Side-chain recognition between a nanobody and a Sphingomonas acyl-CoA thioesterase

A helical methionine was the most distinctive residue of this site on the Sphingomonas acyl-CoA thioesterase, surrounded in the starting model by aromatic and aliphatic side chains of a nanobody. Beside it lay strands bearing a cysteine, further methionines and charged residues. All structures and effects described here came from computation, not from experiment.

Target sequence: MAFIRQTQVRFAHVDAAGIVFYPRYFEMVNAIVEDLFAACGEDFAELHLRQGKGVPTVNVAIDFTAPSRLGELLDFDLCLMRLGRSALTLGVEARCAGAQRLMGSVTLVRIDLASGASEAWPSDLATRLRNTLMDPAI

Starting nanobody: EVQLQESGGGLVQAGGSLRLSCAASGSTSGIIYTGWYRQAPGKQREVVAVIFADGSTDYVDSVKGRFTISRDNAKNTVYLQMNSLKPEDTAVYYCNVRRMVPGSRSEWGKGTLVTVSS

Structure prediction before any mutation:
Amino acid sequence: MAFIRQTQVRFAHVDAAGIVFYPRYFEMVNAIVEDLFAACGEDFAELHLRQGKGVPTVNVAIDFTAPSRLGELLDFDLCLMRLGRSALTLGVEARCAGAQRLMGSVTLVRIDLASGASEAWPSDLATRLRNTLMDPAI
Amino acid sequence: EVQLQESGGGLVQAGGSLRLSCAASGSTSGIIYTGWYRQAPGKQREVVAVIFADGSTDYVDSVKGRFTISRDNAKNTVYLQMNSLKPEDTAVYYCNVRRMVPGSRSEWGKGTLVTVSS
């Protein structure tokens, strides 16, 4: 099973017609990326404040395939598209009751905050990311 | 929907080699990765090697330098070349594809047994 989180469409997410305004999806996606790192033992406070590392987003590509409406429950699914030396590309999809609402990708790069230079994923974190994102569904 | 068929498993002596094949048929569009997993008796299934749509690869540390994953797009087939096999590599090996399409996310093969004798 891939990494899944559910988000409710709330009043703050929608325009006057009750349809999600597209930048709100980016906030939802980012929250789930933070949840992924927390599930891997590296929540963002630990990563940034204690370890001095960051994972800035360097690319987002999303196709919006159907509107989402106030009150709906969106299932966001993250999957591993690429795990490089310092980069991580996640596939992202949102569904409502099984019907697709968006799909796309997000790319993060691991950096040292003091120097700003990219650096390799620690081996144990790379293993936890792989296992979490590629967990076999039986 | 995609059907996967593994082949190439068997009994081999330690230090030997095997090549596993995973042939995909059916609707193969939208595949973002194909992976080889293994499950030893009494253990959880673990990822061994993965090849992504862009051709990049990743391996669990215990097989790096010994195993190579590759893809032949013309045959819709992914291979796992296993060299320098050790008894701890004994497991049922499963092929898995992940797709980014409406309705279906993941498909599994039935597995192929690899036994490495000392």

Numbering is sequential along each chain, not by an antibody scheme. Replaced residues always belong to the nanobody, and their contact partners to the target. The methionine was target Met134, and the starting design served as the first lead.

1. I32L+D58N+S104T altered CDR1 Ile32, which lay against Cys79 and Met81; CDR2 Asp58, which formed a salt bridge with Arg130; and CDR3 Ser104, which grazed Arg95. The complex was predicted to be looser than that of the current lead, and no reliable pose emerged. Asparagine keeps the shape of aspartate without its charge, so the lost ion pair was a plausible cause.

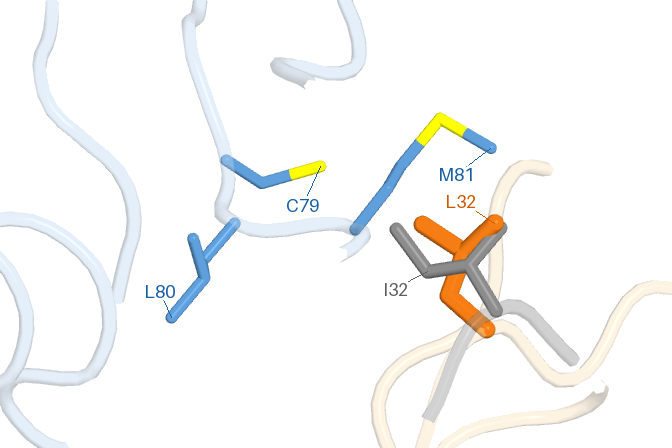
I32L beside target Cys79, Leu80 and Met81, with the old side chain gray, the new one orange and target residues blue. Throughout, dashed lines are the polar contacts of just the one model drawn; only those that persist from model to model count as bonds in the text.

2. I32V+D54E+P102F changed Ile32, next to Cys79 and Met81; CDR2 Asp54, paired with Arg82; and CDR3 Pro102, at the fringe of Glu93, Arg95 and Gln100. The mutant was expected to bind about as tightly as the current lead, which was retained. Val32 kept only Met81, Phe102 met Gln100, and Glu54 preserved the salt bridge, suggesting that Arg82 could accept either length of acid.

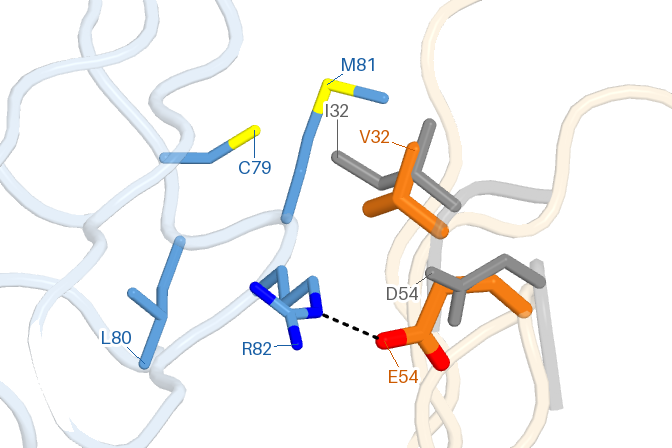
I32V and D54E with target Cys79, Met81 and Arg82.

3. Y59M+M100F replaced CDR2 Tyr59, which brushed Arg130, and CDR3 Met100, which rested on Gly91, Val92 and Met103. The model suggested greatly enhanced recognition, and this mutant became the current lead. Met59 made no lasting contact, whereas Phe100 kept the old partners and added Cys79, Met81 and Gly104. Target glycines leave room for a flat ring to lie against the strands, making Phe100 the likelier contributor, although it was not tested alone.

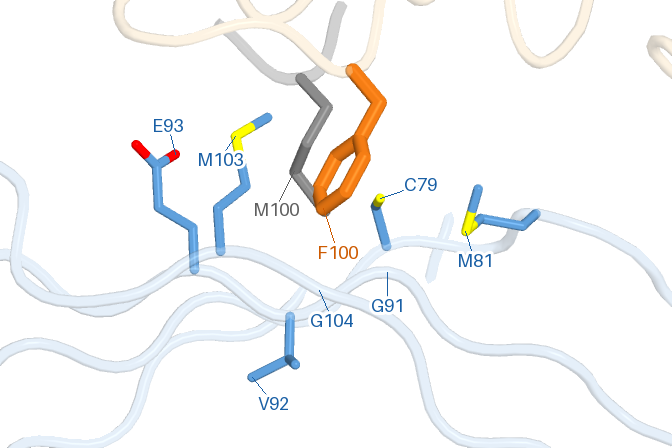
M100F among target Cys79, Met81, Gly91, Val92, Met103 and Gly104.

4. Y33I+V50F changed CDR1 Tyr33 and CDR2 Val50, both in contact with Met134. The mutant was predicted to adhere less well than the current lead. Both new residues still met Met134, with Ile33 also reaching Leu80 and Phe50 reaching Arg130, while nanobody Arg98 moved from Cys79 to Met134. These contacts did not readily explain the decline, though a larger residue at position 50 may have crowded the helix.

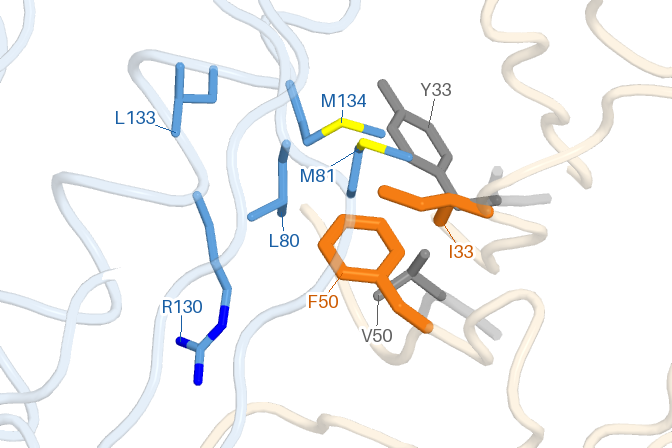
Y33I and V50F near target Leu80, Arg130 and Met134.

5. D54S+P102N replaced Asp54, the partner of Arg82, and Pro102, now resting on Met103. The pair was expected to weaken binding greatly, and the complex could not be modelled with confidence. Serine cannot form an ion pair, and asparagine is more polar and flexible than proline; either change could have been responsible.

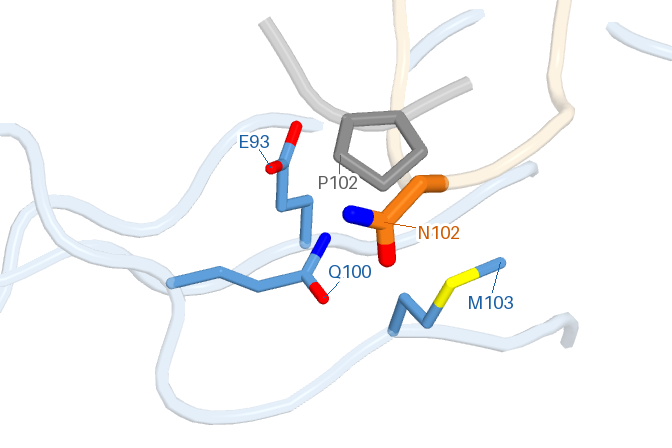
P102N near target Glu93, Gln100 and Met103.

6. I32V+S56I changed Ile32, against Met81, and CDR2 Ser56, at the edge of Arg82. The predicted complex was tighter, and the mutant became the current lead. Val32 still met Met81, while Ile56 only skimmed Arg82 and Leu83. The contacts offered no clear reason for the gain, and Val32 had earlier appeared in a neutral combination.

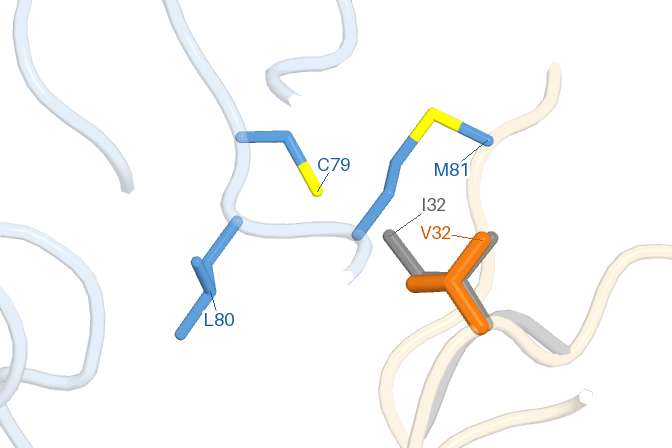
I32V beside target Cys79, Leu80 and Met81.

7. F100I+P102R replaced Phe100, spread over Cys79, Gly91, Val92, Met103 and Gly104, and Pro102, on Met103. The mutant was expected to bind far less tightly. Ile100 reached only Cys79 and Met81, Arg102 made glancing contacts, and nanobody Gly103 lost its backbone hydrogen bond to Glu93. A short, branched side chain apparently could not cover the surface that the ring had covered.

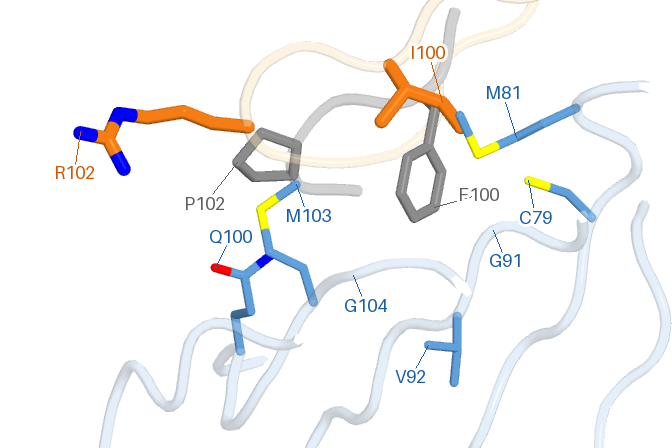
F100I and P102R with target Cys79, Met81, Gly91, Val92 and Met103.

8. F52G+S104A changed CDR2 Phe52, which lay along the strand from Leu80 to Leu83, and Ser104, which grazed Glu93. The model suggested severely hindered recognition and gave no dependable pose. Since the serine was peripheral, removal of the broad aromatic contact was the more probable cause.

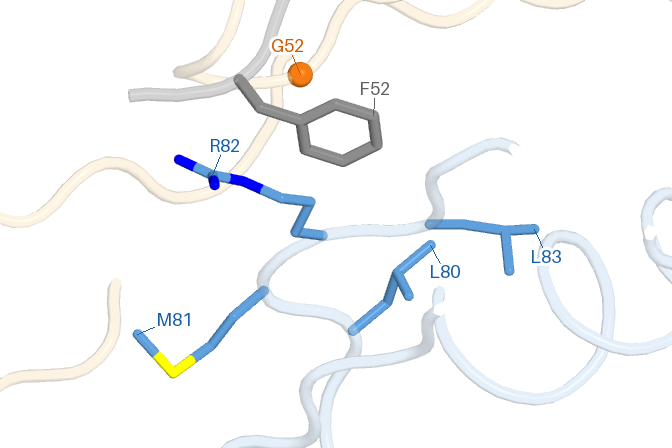
F52G opposite target Leu80, Met81, Arg82 and Leu83.

9. F52L+D58G replaced the same strand-covering Phe52 together with Asp58, the partner of Arg130. The mutant was predicted to adhere far worse than the current lead, and its placement was uncertain. Leucine is hydrophobic but lacks a flat face, and glycine offers no charge, so both contacts may have suffered.

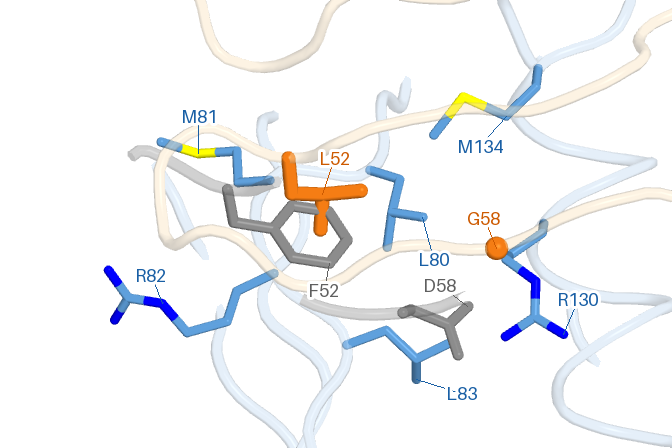
F52L and D58G with target Leu80 to Leu83, Arg130 and Met134.

10. Y33K+R98E+S104K changed Tyr33, on Leu80 and Met134; CDR3 Arg98, on Cys79; and Ser104, near Glu93. These replacements were expected to weaken binding greatly. Neither lysine found a steady partner, Glu98 scarcely reached Cys79, and the nanobody's Gly103 lost its bond to Glu93. A new salt bridge from nanobody Arg105 to Glu93 evidently did not offset the lost packing.

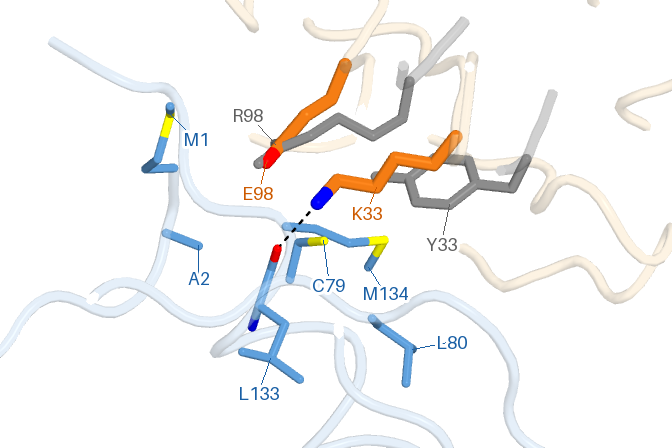
R98E and Y33K near target Cys79, Leu80 and Met134.

11. D54W+F100W put tryptophan in place of Asp54, paired with Arg82, and Phe100, seated on the patch around Gly91. The complex was predicted to be far looser, with no trustworthy pose. The salt bridge was necessarily forfeited, and the larger ring may also have outgrown the space that suited phenylalanine.

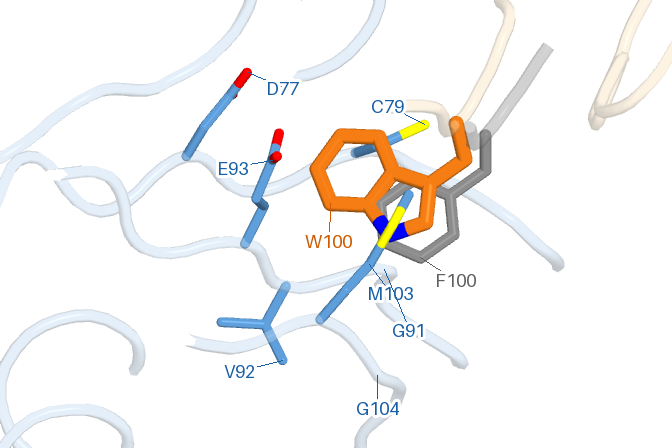
F100W with target Cys79, Gly91, Val92, Met103 and Gly104.

12. D58W+R98S+P102K replaced the residues contacting Arg130, Cys79 and Met103, respectively. The mutant was expected to bind far less tightly, and its position on the target remained unresolved. Like the earlier mutants lacking Asp58, it pointed to a need for an acid opposite Arg130, though other replacements accompanied each loss.

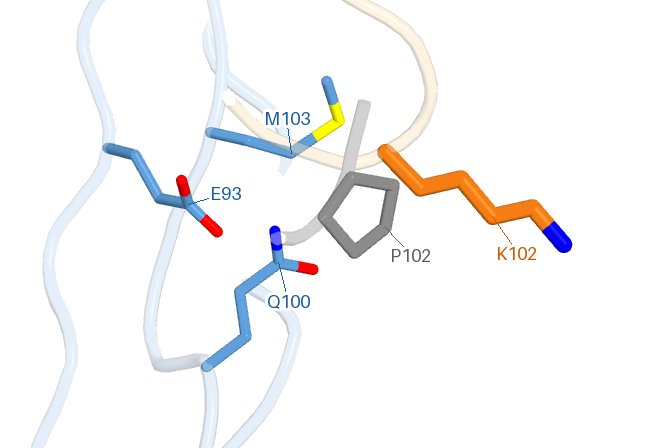
P102K near target Glu93, Gln100 and Met103.

13. Y33R+I56G+M59Y changed Tyr33, on Leu80 and Met134; Ile56, skimming Arg82 and Leu83; and Met59, which had no regular partner. The model suggested essentially unaffected recognition, and the current lead stayed. Arg33 kept the Met134 contact, hydrogen-bonded to the Leu80 backbone and paired with Asp135, while Gly56 and Tyr59 remained marginal. Unlike lysine, arginine has a broad guanidinium group, which may have helped it engage this spot.

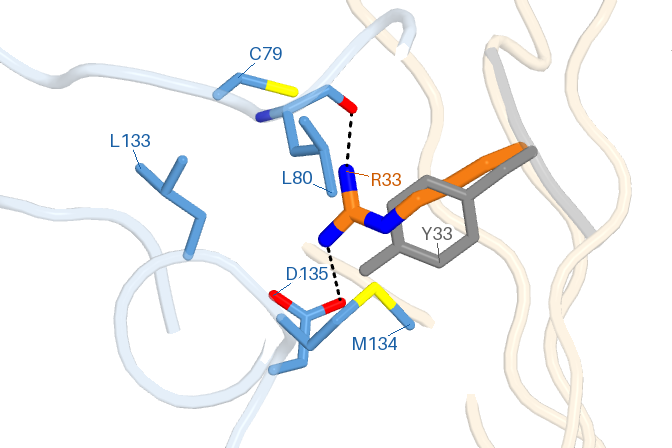
Y33R with target Leu80, Leu133, Met134 and Asp135.

14. A53R+G103I replaced CDR2 Ala53, which had no stable contact, and CDR3 Gly103, whose backbone bonded to Glu93. The mutant was predicted to adhere far worse than the current lead. Arg53 found no partner, and Ile103 merely brushed Glu93 and Arg95, without the hydrogen bond. A β-branched residue may have resisted the loop conformation that this bond required.

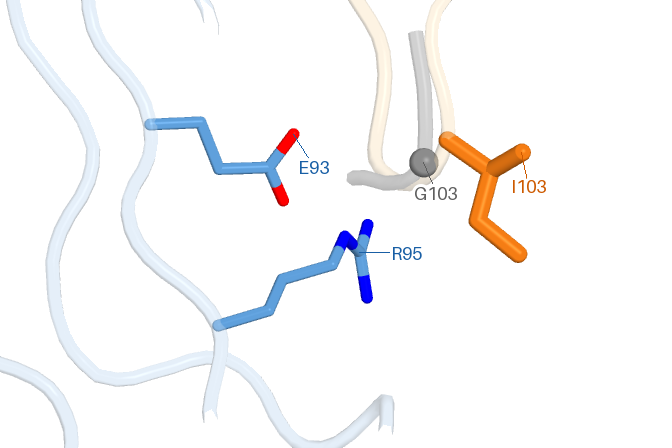
G103I beside target Glu93 and Arg95.

15. R98M+G103N changed Arg98, against Cys79, and Gly103, bonded to Glu93. The pair was expected to leave binding about as it was, and was not carried forward. Met98 maintained the Cys79 contact, suggesting that a long side chain could serve without a charge. Asn103, which readily adopts glycine-like backbone angles, kept the Glu93 bond and added one to Arg95.

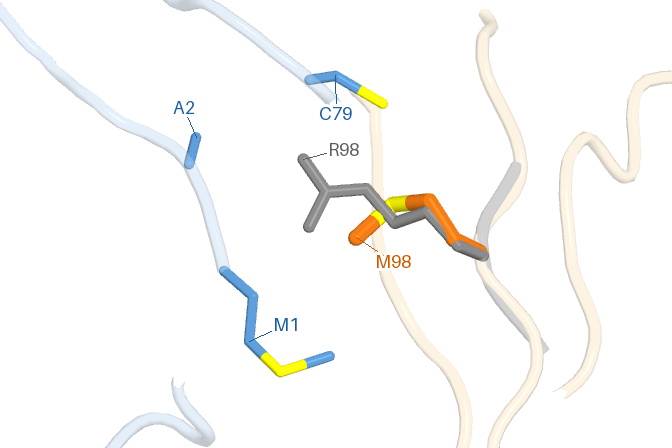
R98M near target Met1, Ala2 and Cys79.

16. Y33R+I56G+R98K replaced Tyr33, on Leu80 and Met134; Ile56, bordering Arg82 and Leu83; and Arg98, on Cys79. The predicted complex was tighter, and this mutant became the current lead. Arg33 lay against Met134 and hydrogen-bonded to the backbones of Leu80 and Leu133, linking strand and helix, while Lys98 kept Cys79. Since Y33R+I56G had been neutral alongside M59Y, the gain probably depended on Lys98, on keeping Met59, or on both.

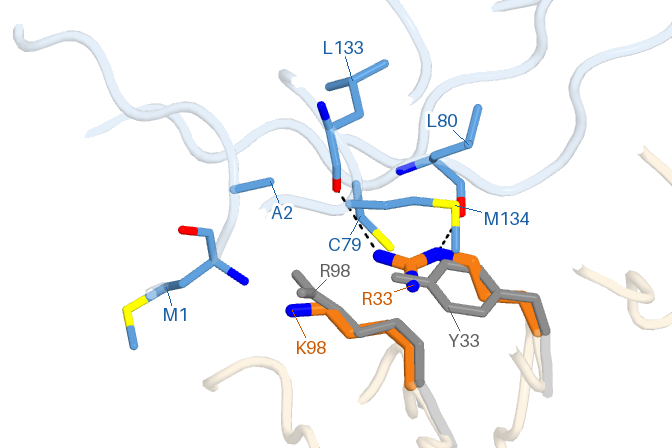
Y33R and R98K with target Cys79, Leu80, Leu133 and Met134.

17. P102F+S104Y changed Pro102, on Met103, and Ser104, lightly touching Met1, Asp77 and Glu93. The mutant was expected to bind far less tightly and yielded no credible pose. Phe102 had been tolerated in the second mutant, so the cause may have been Tyr104, or the added bulk in a loop that now carried Phe100.

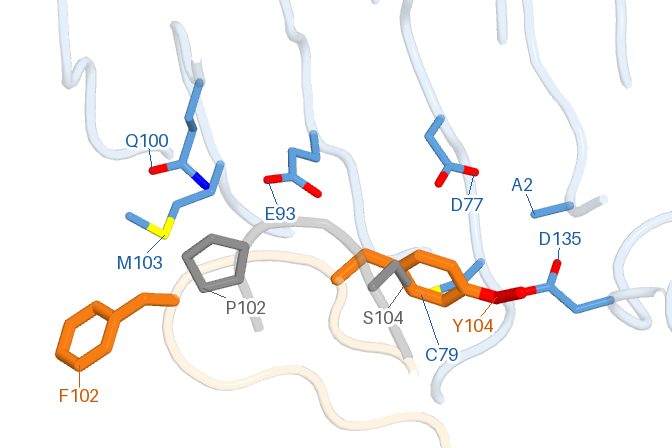
S104Y and P102F near target Asp77, Glu93, Gln100 and Met103.

18. F52H+G56D+F100M replaced Phe52, along Leu80 to Leu83; Gly56, near Arg82; and Phe100, on Cys79, Met81, Gly91, Val92 and Met103. The model suggested greatly hindered recognition, and the nanobody shifted. His52 held only Leu80, Met100 held only Gly91 and Met103, and nanobody Arg33 lost Leu80 and Met134. New salt bridges, including one from Asp56 to Arg130, apparently could not compensate for the diminished hydrophobic contact.

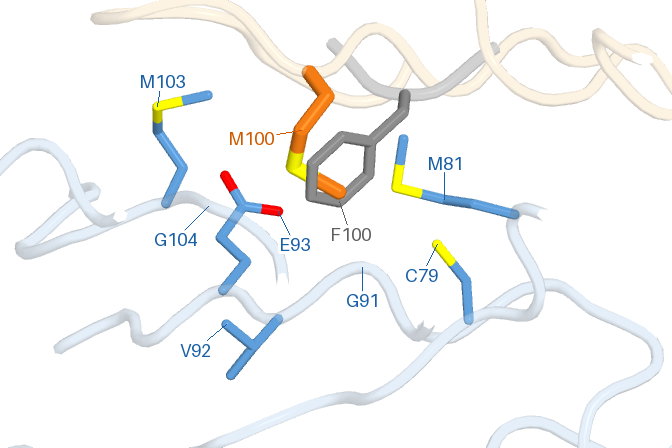
F100M among target Cys79, Met81, Gly91, Val92 and Met103.

The best design overall was the sixteenth mutant, which differed from the start by I32V+Y33R+S56G+Y59M+R98K+M100F. It had a confidently modelled interface and was predicted to bind far better than the starting nanobody.

Final nanobody: EVQLQESGGGLVQAGGSLRLSCAASGSTSGIVRTGWYRQAPGKQREVVAVIFADGGTDMVDSVKGRFTISRDNAKNTVYLQMNSLKPEDTAVYYCNVKRFVPGSRSEWGKGTLVTVSS

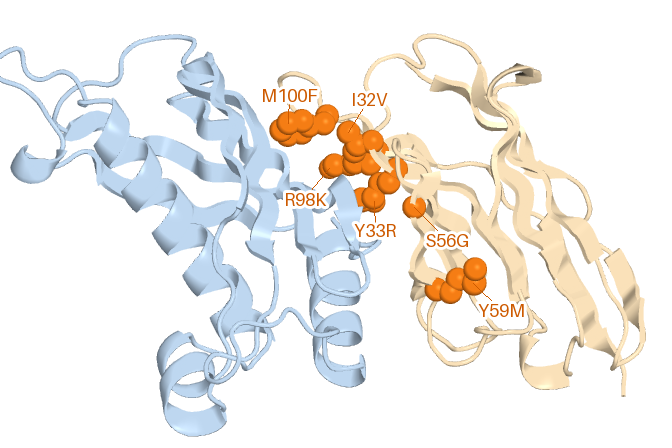
The final complex, with the target pale blue, the nanobody pale orange and side chains differing from the start as orange spheres.

Although no replacement was tested singly, the predictions favored a binder with two phenylalanines against the target's strands: Phe100 on the patch of Cys79, Met81, Gly91, Val92 and Met103, and Phe52 along Leu80 to Leu83. Target Met134 was enclosed by the nanobody's Tyr37, Val47 and Val50, together with Arg33, which also bonded to target backbone. Acids at binder positions 54 and 58 were favored opposite target Arg82 and Arg130. The preferred designs also had a compact aliphatic residue at position 32, a long side chain at 98, proline at 102, and a residue at 103 that preserved the backbone bond to target Glu93. The predictions argued against removing either acid, exchanging either phenylalanine, placing a β-branched residue at 103, adding bulk at 104, or trading hydrophobic coverage for extra salt bridges.